The binder covered a surface formed by the target's N-terminal stretch, a proline-containing loop and parts of the neighbouring helices. The target was a DUF4046 domain-containing protein from Bacillus, possibly a single domain of it, and the binder was a 126-residue nanobody. All structures and outcomes described here came from computation, and none from experiment.

Target sequence: MQIKAITIEEIYQEILDGKRIRFPPNTWKLDKNNEMAKRVTRYLVTNILNWNEEEIKQNWNNALIAKYRLRGVLKHKYENSPYGMINDLYPNRFKEWEFKMTPLNFWTKKKPYNY

Starting nanobody: QVQLVESGGGLVQPGGSLRLSCAASGSDFRDSNYGWYRQAPGKQRELVAHISYDGFTNYADSVKGRFTISRDNAKNTVYLQMNSLKPEDTAVYYCNEGKYEFIDGTLFFIPNEDSWGQGTQVTVSS

The predicted pose of the binder on its target:
Amino acid sequence: MQIKAITIEEIYQEILDGKRIRFPPNTWKLDKNNEMAKRVTRYLVTNILNWNEEEIKQNWNNALIAKYRLRGVLKHKYENSPYGMINDLYPNRFKEWEFKMTPLNFWTKKKPYNY
Amino acid sequence: QVQLVESGGGLVQPGGSLRLSCAASGSDFRDSNYGWYRQAPGKQRELVAHISYDGFTNYADSVKGRFTISRDNAKNTVYLQMNSLKPEDTAVYYCNEGKYEFIDGTLFFIPNEDSWGQGTQVTVSS
């Protein structure tokens, strides 16, 4: 039995629109093979941002992902690695060194010489 | 074993309101999710609304804006506030616990088929 055929992309859009606060409980814990994680990531990149490969390499980072309400996905499924997240969606399309924000630029407020 | 007792049904005129209650026992209410269902004569039981333990809600299009699901963890009770009632809302209303699952990207609320109660009758007629 189901109420309305609502997809995870539609739930995500409602979150972005401010009409809904959160995903259903345990969405990421129960997400086998990152299927739901990849669906929302694809939706963000293609339907919301509509980025080409160069735009991805220049702009895909922790701050962007948090701004678009996917910090939970990044943390729970990808160990806070933006590269891991996008590479899971588009395997073999990018090398990690092609991204503008390399490992030396952390969003955790750490600086190379301070930590 | 969860036990669910529905109440609050009755006869009302179109445009009227009712509040249904679902008293739950035999479960860990604070960790459980609940849905309200309805079944009109000769029709299949349909999910009307559901609420998670942490406040995720969803509604059938036919009731959105008119019905509100809520819960009171201190009383182990789930409510369905029904406003602007229409004749097509006439049915026996049931509550049940359930679990969320995504299948091929679509959200399902899966009820416990072993715990349906007697339901409460709602009749909307002029």
């Amino acid at each position: 039995m189901q109420i309305k055929a609502i997809t995870i992309e539609e739930i995500y859009q409602e979150i972005l629109d401010g009409k809904r606060i959160r995903f259903p409980p345990n969405t990421w814990k129960l997400d086998k093979n990152n299927e739901m994680a990849k669906r929302v990531t694809r939706y963000l990149v293609t339907n919301i941002l509509n980025w080409n490969e160069e735009e991805i390499k220049q702009n895909w980072n922790n701050a962007l992902i948090a701004k678009y309400r996917l910090r939970g996905v990044l943390k729970h499924k990808y160990e806070n690695s933006p590269y891991g997240m996008i590479n899971d969606l588009y395997p073999n399309r990018f090398k990690e060194w092609e991204f503008k924000m390399t490992p030396l630029n952390f969003w955790t407020k750490k600086k190379p010489y301070n930590y | 074993q969860v036990q669910l007792v529905e109440s609050g049904g009755g006869l009302v005129q179109p445009g009227g309101s009712l509040r249904l209650s679902c008293a739950a026992s035999g479960s860990d209410f604070r960790d459980s999710n609940y849905g309200w269902y309805r079944q009109a004569p000769g029709k299949q039981r349909e999910l009307v609304a559901h609420i998670s333990y942490d406040g995720f809600t969803n509604y059938a299009d036919s009731v959105k804006g008119r019905f509100t699901i809520s819960r009171d963890n201190a009383k182990n009770t789930v409510y369905l506030q029904m406003n602007s009632l229409k004749p097509e809302d006439t049915a026996v209303y049931y509550c049940n616990e359930g679990k969320y699952e995504f299948i091929d990207g679509t959200l399902f609320f899966i009820p416990n088929e072993d715990s349906w109660g007697q339901g409460t009758q709602v009749t909307v007629s002029s």

Residues were numbered sequentially along each chain, without an antibody numbering scheme. In the starting model, the nanobody's CDR2 lay along target residues R20 to P25, CDR3 reached I6, I8, I11, P24 and M36, and the framework met the N-terminus. Each round mutated the incumbent, the best design up to that point, and all mutations were in the binder.

## Round 1: T106Y

T106, in CDR3, rested against target A5. Once T106Y was introduced, predicted binding became neither tighter nor weaker, and the starting design stayed. The tyrosine touched both A5 and T7, but binder H50 lost target I3, and binder D104 lost its salt bridge and backbone hydrogen bond to target R39. The gain and losses may have cancelled.

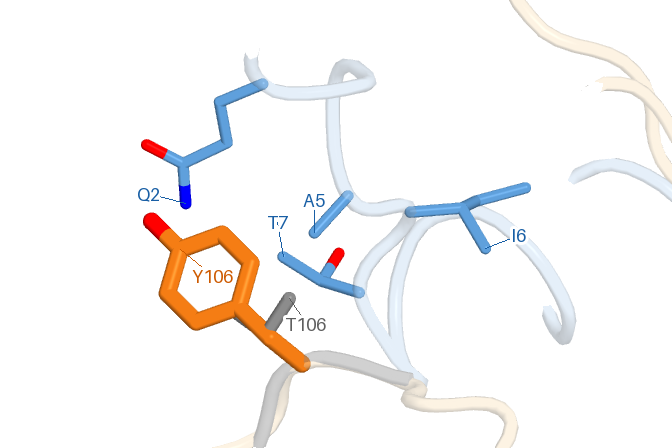
T106Y near target Q2, A5, I6 and T7, with the old side chain gray, the new one orange and target residues blue. Throughout, dashed lines are the polar contacts of just the one model drawn; some don't hold up in repeat predictions, and the text doesn't count them.

## Round 2: T106N

T106N replaced the same threonine, beside target A5, with an amide. The variant was expected to bind far less tightly than the incumbent. No reliable bound arrangement emerged. Asparagine lacks both the methyl group of threonine and the ring of tyrosine, so the position may have needed some nonpolar surface.

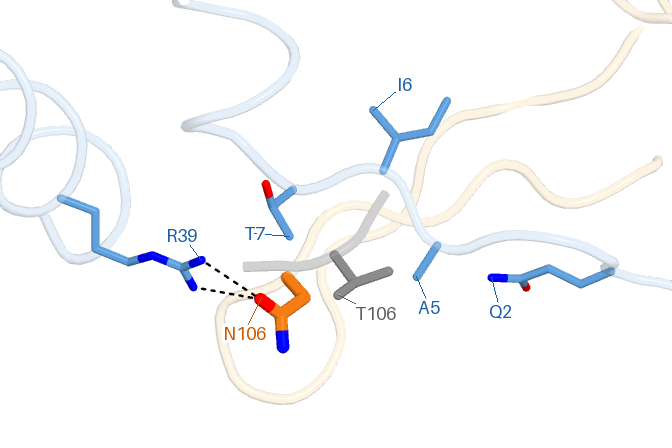
T106N with target Q2, A5, I6, T7 and R39.

## Round 3: T106F

T106F exchanged the threonine touching target A5 for a plain aromatic ring. This mutation tended to leave predicted binding alone and was not kept. Like tyrosine, phenylalanine reached A5 and T7, while the salt bridge from binder D104 to target R39 disappeared. The site apparently had room for a ring, with or without a hydroxyl, but drew no net benefit from one.

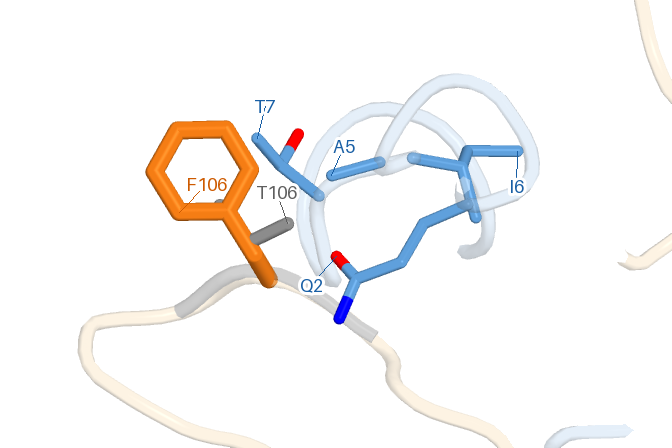
T106F beside target Q2, A5, I6 and T7.

## Round 4: F56Y/D104N/E113Y

F56, in CDR2, nestled against target I11, R20, F23 and P24. In CDR3, D104 lay near the like-charged target E35 and held R39 by a salt bridge and a backbone hydrogen bond, while E113 had no consistent partner. The binder bearing F56Y/D104N/E113Y was predicted to engage the target far less tightly than the incumbent did. Its placement was uncertain. A hydroxyl in a largely nonpolar site or the loss of charge could have contributed, but no single mutation could be blamed.

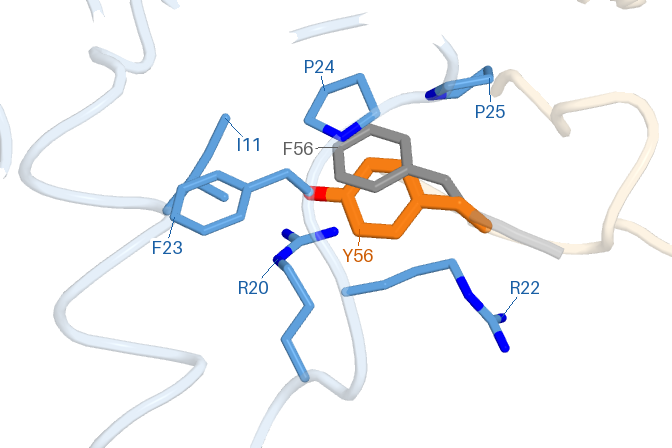
F56Y, with the variant laid onto the earlier design's pose, among target I11, R20, R22, F23, P24 and P25.

## Round 5: T57N

T57, in CDR2, hydrogen-bonded to target R20 through its own backbone. With T57N, predicted affinity improved, and the variant became the incumbent. The asparagine kept that bond, so the contacts did not explain the gain. The salt bridge between binder D104 and target R39 was lost, suggesting that it was dispensable.

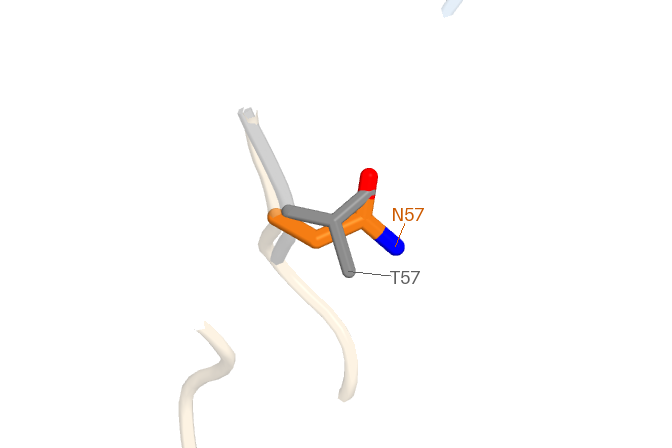
T57N, with no target residue close enough to be drawn.

## Round 6: D54N

D54, in CDR2, lay against target R22 and formed a backbone hydrogen bond to it. Once D54N was introduced, the modelled binder was about as tight as before, and the incumbent stood. The asparagine preserved both interactions and also touched P25. A negative charge therefore seemed unnecessary here, despite the adjacent arginine.

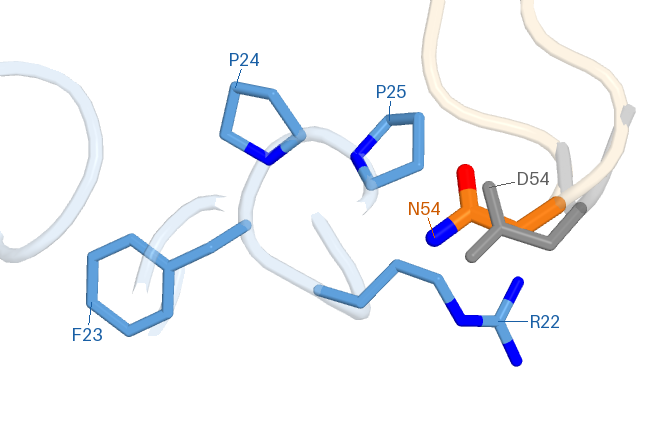
D54N alongside target R22, F23, P24 and P25.

## Round 7: G55V

G55V added a branched side chain to a CDR2 glycine that made no lasting contact with the target. The variant was expected to bind less tightly than the incumbent. Valine found no partner either, leaving the decline unexplained by contacts. Glycine permits backbone angles that valine resists, and the turn between binder D54 and F56 may have relied on them.

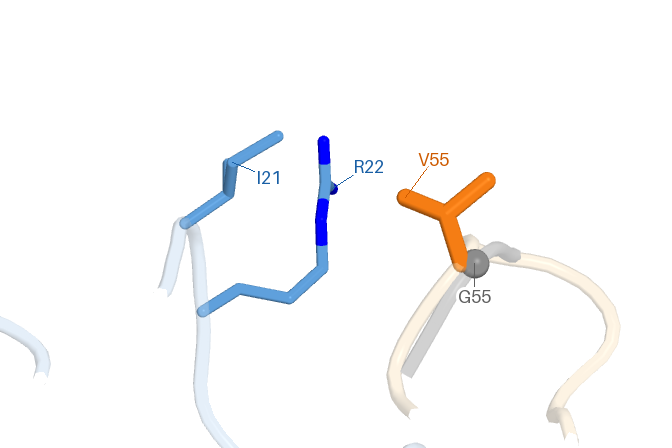
G55V near target I21 and R22.

## Round 8: D54N/N58Q/N112K

In CDR2, D54 met target R22 as before, and N58 only grazed I3, I6 and R20; N112, in CDR3, had no regular target contact. Together, D54N/N58Q/N112K tended to improve predicted binding, and all three were carried forward on top of T57N.

N54 lay against R22 and P25 and hydrogen-bonded to the backbone of F23, in place of the earlier bond to R22. The longer Q58 settled against I3, while K112 remained unengaged. Since D54N alone had been neutral, the gain presumably required at least one of the other mutations, but neither was tested separately.

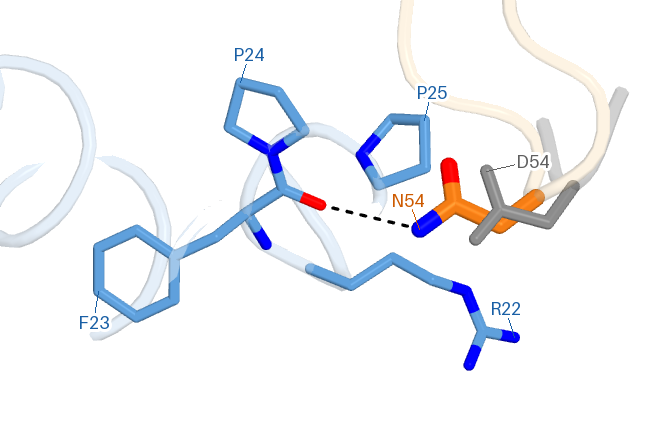
D54N in the triple variant, with target R22, F23, P24 and P25.

## Round 9: L107F

L107, in CDR3, fitted against target I6, I11 and P24, and its main chain hydrogen-bonded to that of I6. The binder bearing L107F was predicted to engage the target far less tightly than the incumbent did. The complex could not be modelled with confidence. Although still hydrophobic, the larger, rigid ring may have crowded the site and disturbed the backbone pairing.

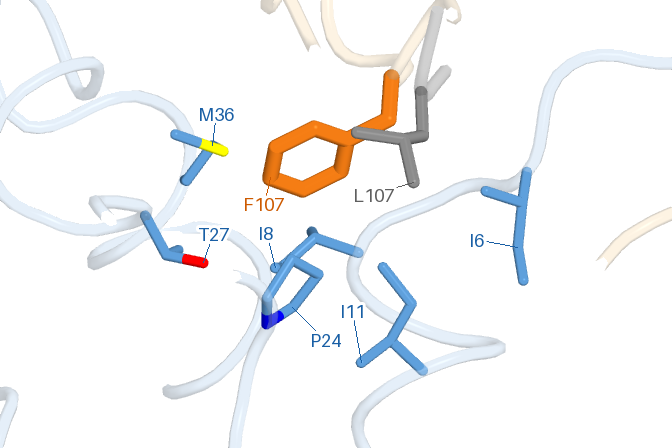
L107F among target I6, I8, I11, P24, T27 and M36.

## Round 10: G105L

G105, in CDR3, formed a main-chain hydrogen bond with the backbone of target I8. With G105L, predicted affinity fell far below the incumbent's. No dependable binding mode was found. Such a close backbone approach probably left little room for a side chain, or required a conformation best suited to glycine.

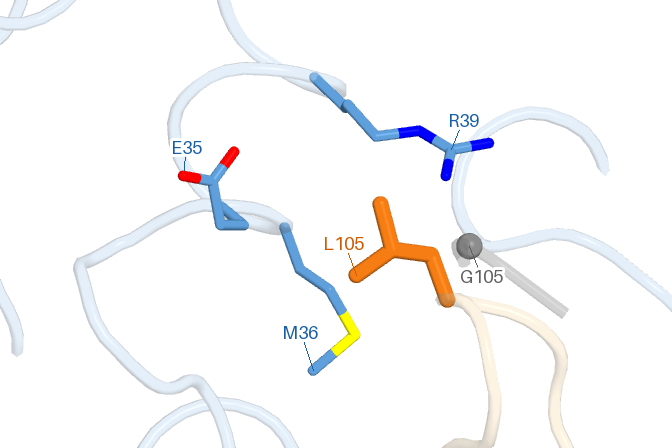
G105L with target E35, M36 and R39.

## Round 11: L107D

L107D put a carboxylate in place of the leucine that contacted target I6, I11 and P24. Once it was introduced, the binder became far weaker in the prediction and had no well-defined position on the target. Burying a charge among nonpolar groups is costly. Together with L107F, this suggested that the site needed both hydrophobicity and a leucine-like shape.

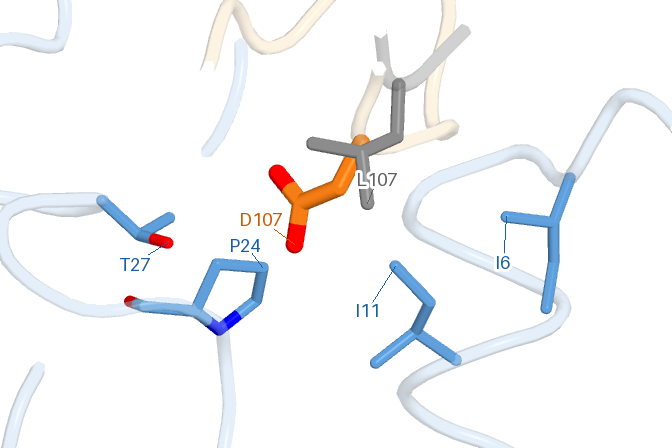
L107D, with the variant laid onto the earlier design's pose, beside target I6, I11, P24 and T27.

## Round 12: F56T

F56T substituted a small polar residue for the CDR2 ring lying against target I11, R20, F23 and P24. The variant was expected to bind far less tightly than the incumbent. It yielded no trustworthy complex. Threonine was probably too short to span the surface that the ring had covered.

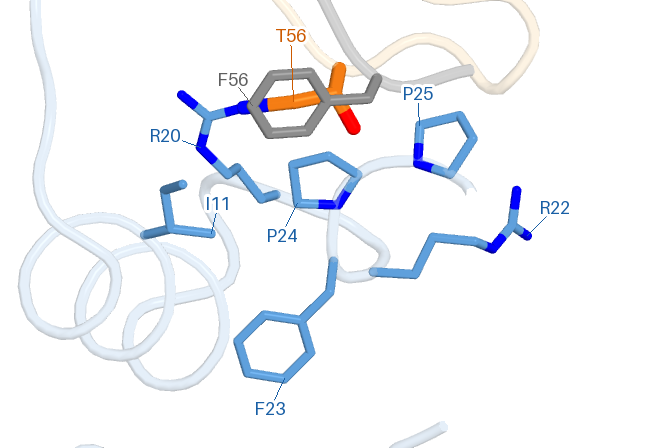
F56T with target I11, R20, R22, F23, P24 and P25.

## Round 13: F56L

F56L offered an aliphatic side chain to the same patch of target I11, R20, F23 and P24. This mutation greatly worsened predicted binding, and the binder's placement was again unresolved. Hydrophobicity alone appeared insufficient. The flat face of phenylalanine may have fitted against the target's proline and arginine in a way that branched leucine could not.

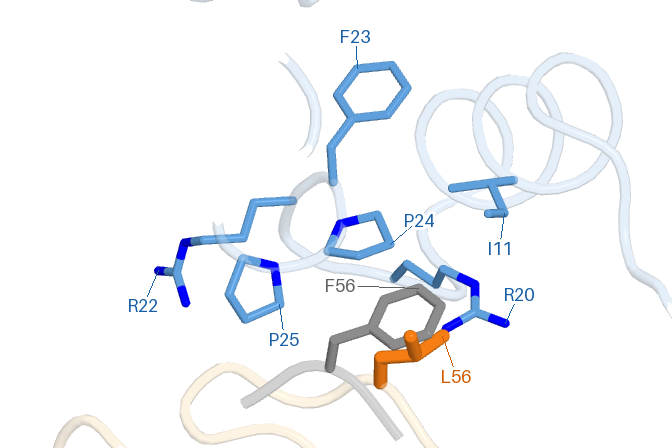
F56L facing target I11, R20, R22, F23, P24 and P25.

## Round 14: Y53F

Y53, in CDR2, leaned on target P25. The binder bearing Y53F was predicted to engage the target about as tightly as the incumbent did, and it was not adopted. Phenylalanine kept the P25 contact, although binder T106 lost touch with target A5. In this background, the hydroxyl seemed to add little to the ring.

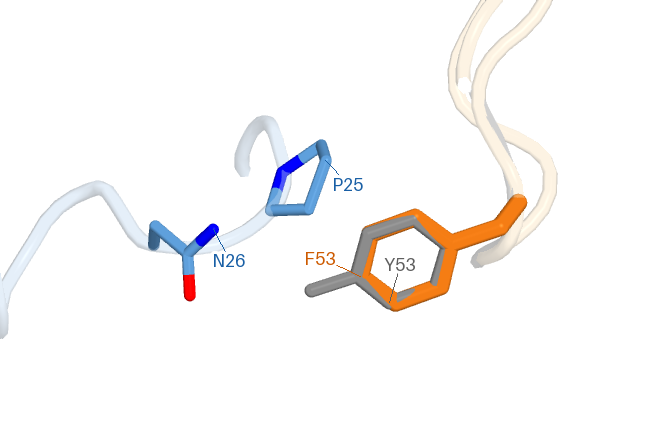
Y53F next to target P25 and N26.

## Round 15: F102I

F102, in CDR3, sat among target I8, I11, P24, T27 and M36. With F102I, predicted affinity was greatly diminished relative to the incumbent. No convincing bound structure was obtained. The shorter, β-branched isoleucine probably could not bridge the helical and loop residues lining this site.

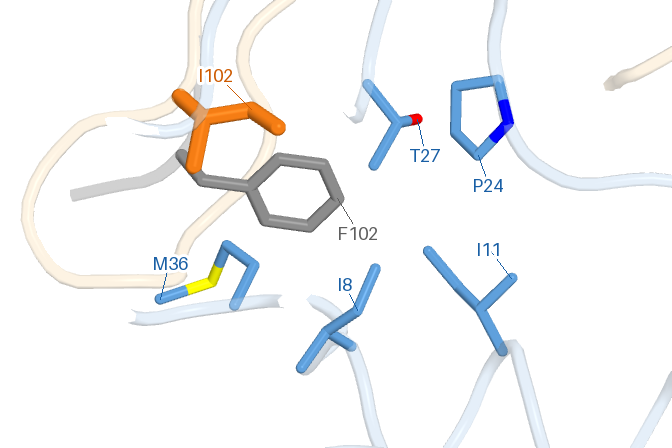
F102I among target I8, I11, P24, T27 and M36.

## Round 16: F102P

F102P removed the same ring from target I8, I11, P24, T27 and M36. Once proline was introduced, modelled binding became far weaker, with no clear docking position. Like isoleucine, proline probably left the site underfilled, and its constrained backbone may also have distorted CDR3.

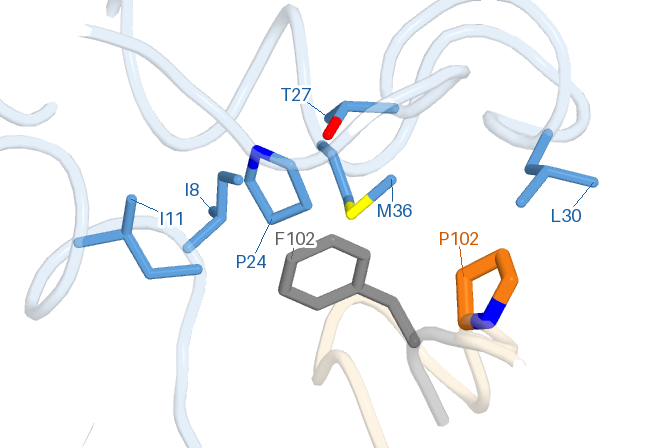
F102P with target I8, I11, P24, T27, L30 and M36.

## Round 17: F56D

F56D placed an acid where phenylalanine had met target I11, R20, F23 and P24. The variant was expected to bind far less tightly than the incumbent. The model could not place it reliably. Any attraction to the nearby arginines apparently failed to compensate for the missing ring, consistent with the threonine and leucine results.

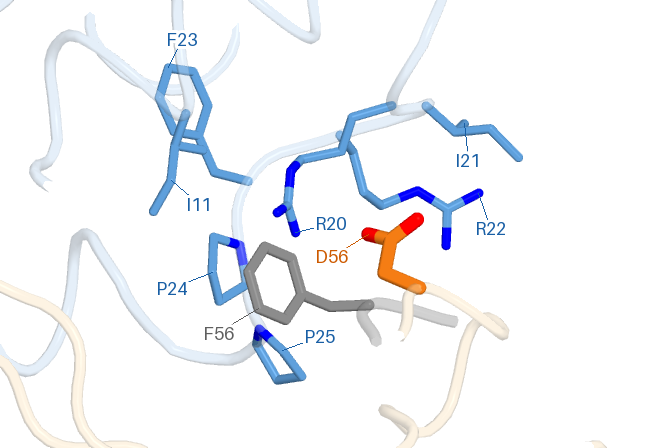
F56D near target I11, R20, I21, R22, F23, P24 and P25.

## Round 18: S52G

S52G deleted a CDR2 side chain that touched target P25. This mutation tended to improve predicted binding, and the variant became the incumbent. Glycine only brushed P25, but the neighbouring binder Y53 gained a hydrogen bond to target N26. Extra room or flexibility may have let the tyrosine shift into reach.

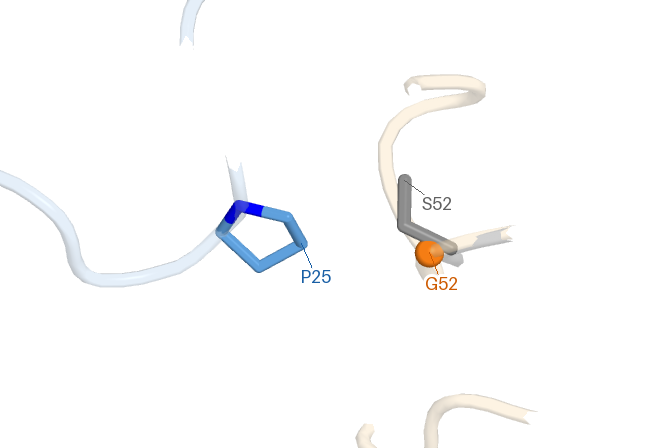
S52G beside target P25.

## Final design

The best design carried S52G/D54N/T57N/N58Q/N112K. It was predicted to bind far better than the starting nanobody, and its interface was modelled with confidence.

Final nanobody: QVQLVESGGGLVQPGGSLRLSCAASGSDFRDSNYGWYRQAPGKQRELVAHIGYNGFNQYADSVKGRFTISRDNAKNTVYLQMNSLKPEDTAVYYCNEGKYEFIDGTLFFIPKEDSWGQGTQVTVSS

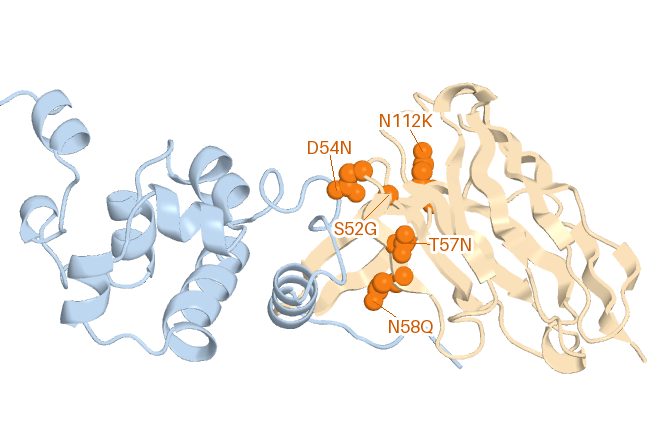
The whole final complex, with the target pale blue, the binder pale orange and side chains that differ from the start as orange spheres.

## What the predictions favored

The predictions favored a hydrophobic core of binder F56, F102 and L107, each touching target I11 and P24. Phenylalanine suited 56 and 102, where every smaller replacement was heavily penalized, whereas leucine suited 107, which accepted neither a ring nor an acid. Backbone hydrogen bonds from binder G105 and L107 to target I8 and I6 accompanied this core. Glycine was preferred to leucine at 105 and to valine at 55.

Around the core, binder Y53 and Y100 lay against the target's proline pair, and L47 and Q58 covered I3. The models favored glycine at 52 and asparagine at 57, with N54, Q58 and K112 supported only as a set. Phenylalanine could replace Y53 before S52G, but would be unable to form its later side-chain hydrogen bond. Position 106 tolerated threonine or an aromatic ring, but not asparagine, and the salt bridge to target R39 appeared optional. Overall, the predictions favored preserving the core's shape, keeping charge out of it and seeking gains along the CDR2 rim.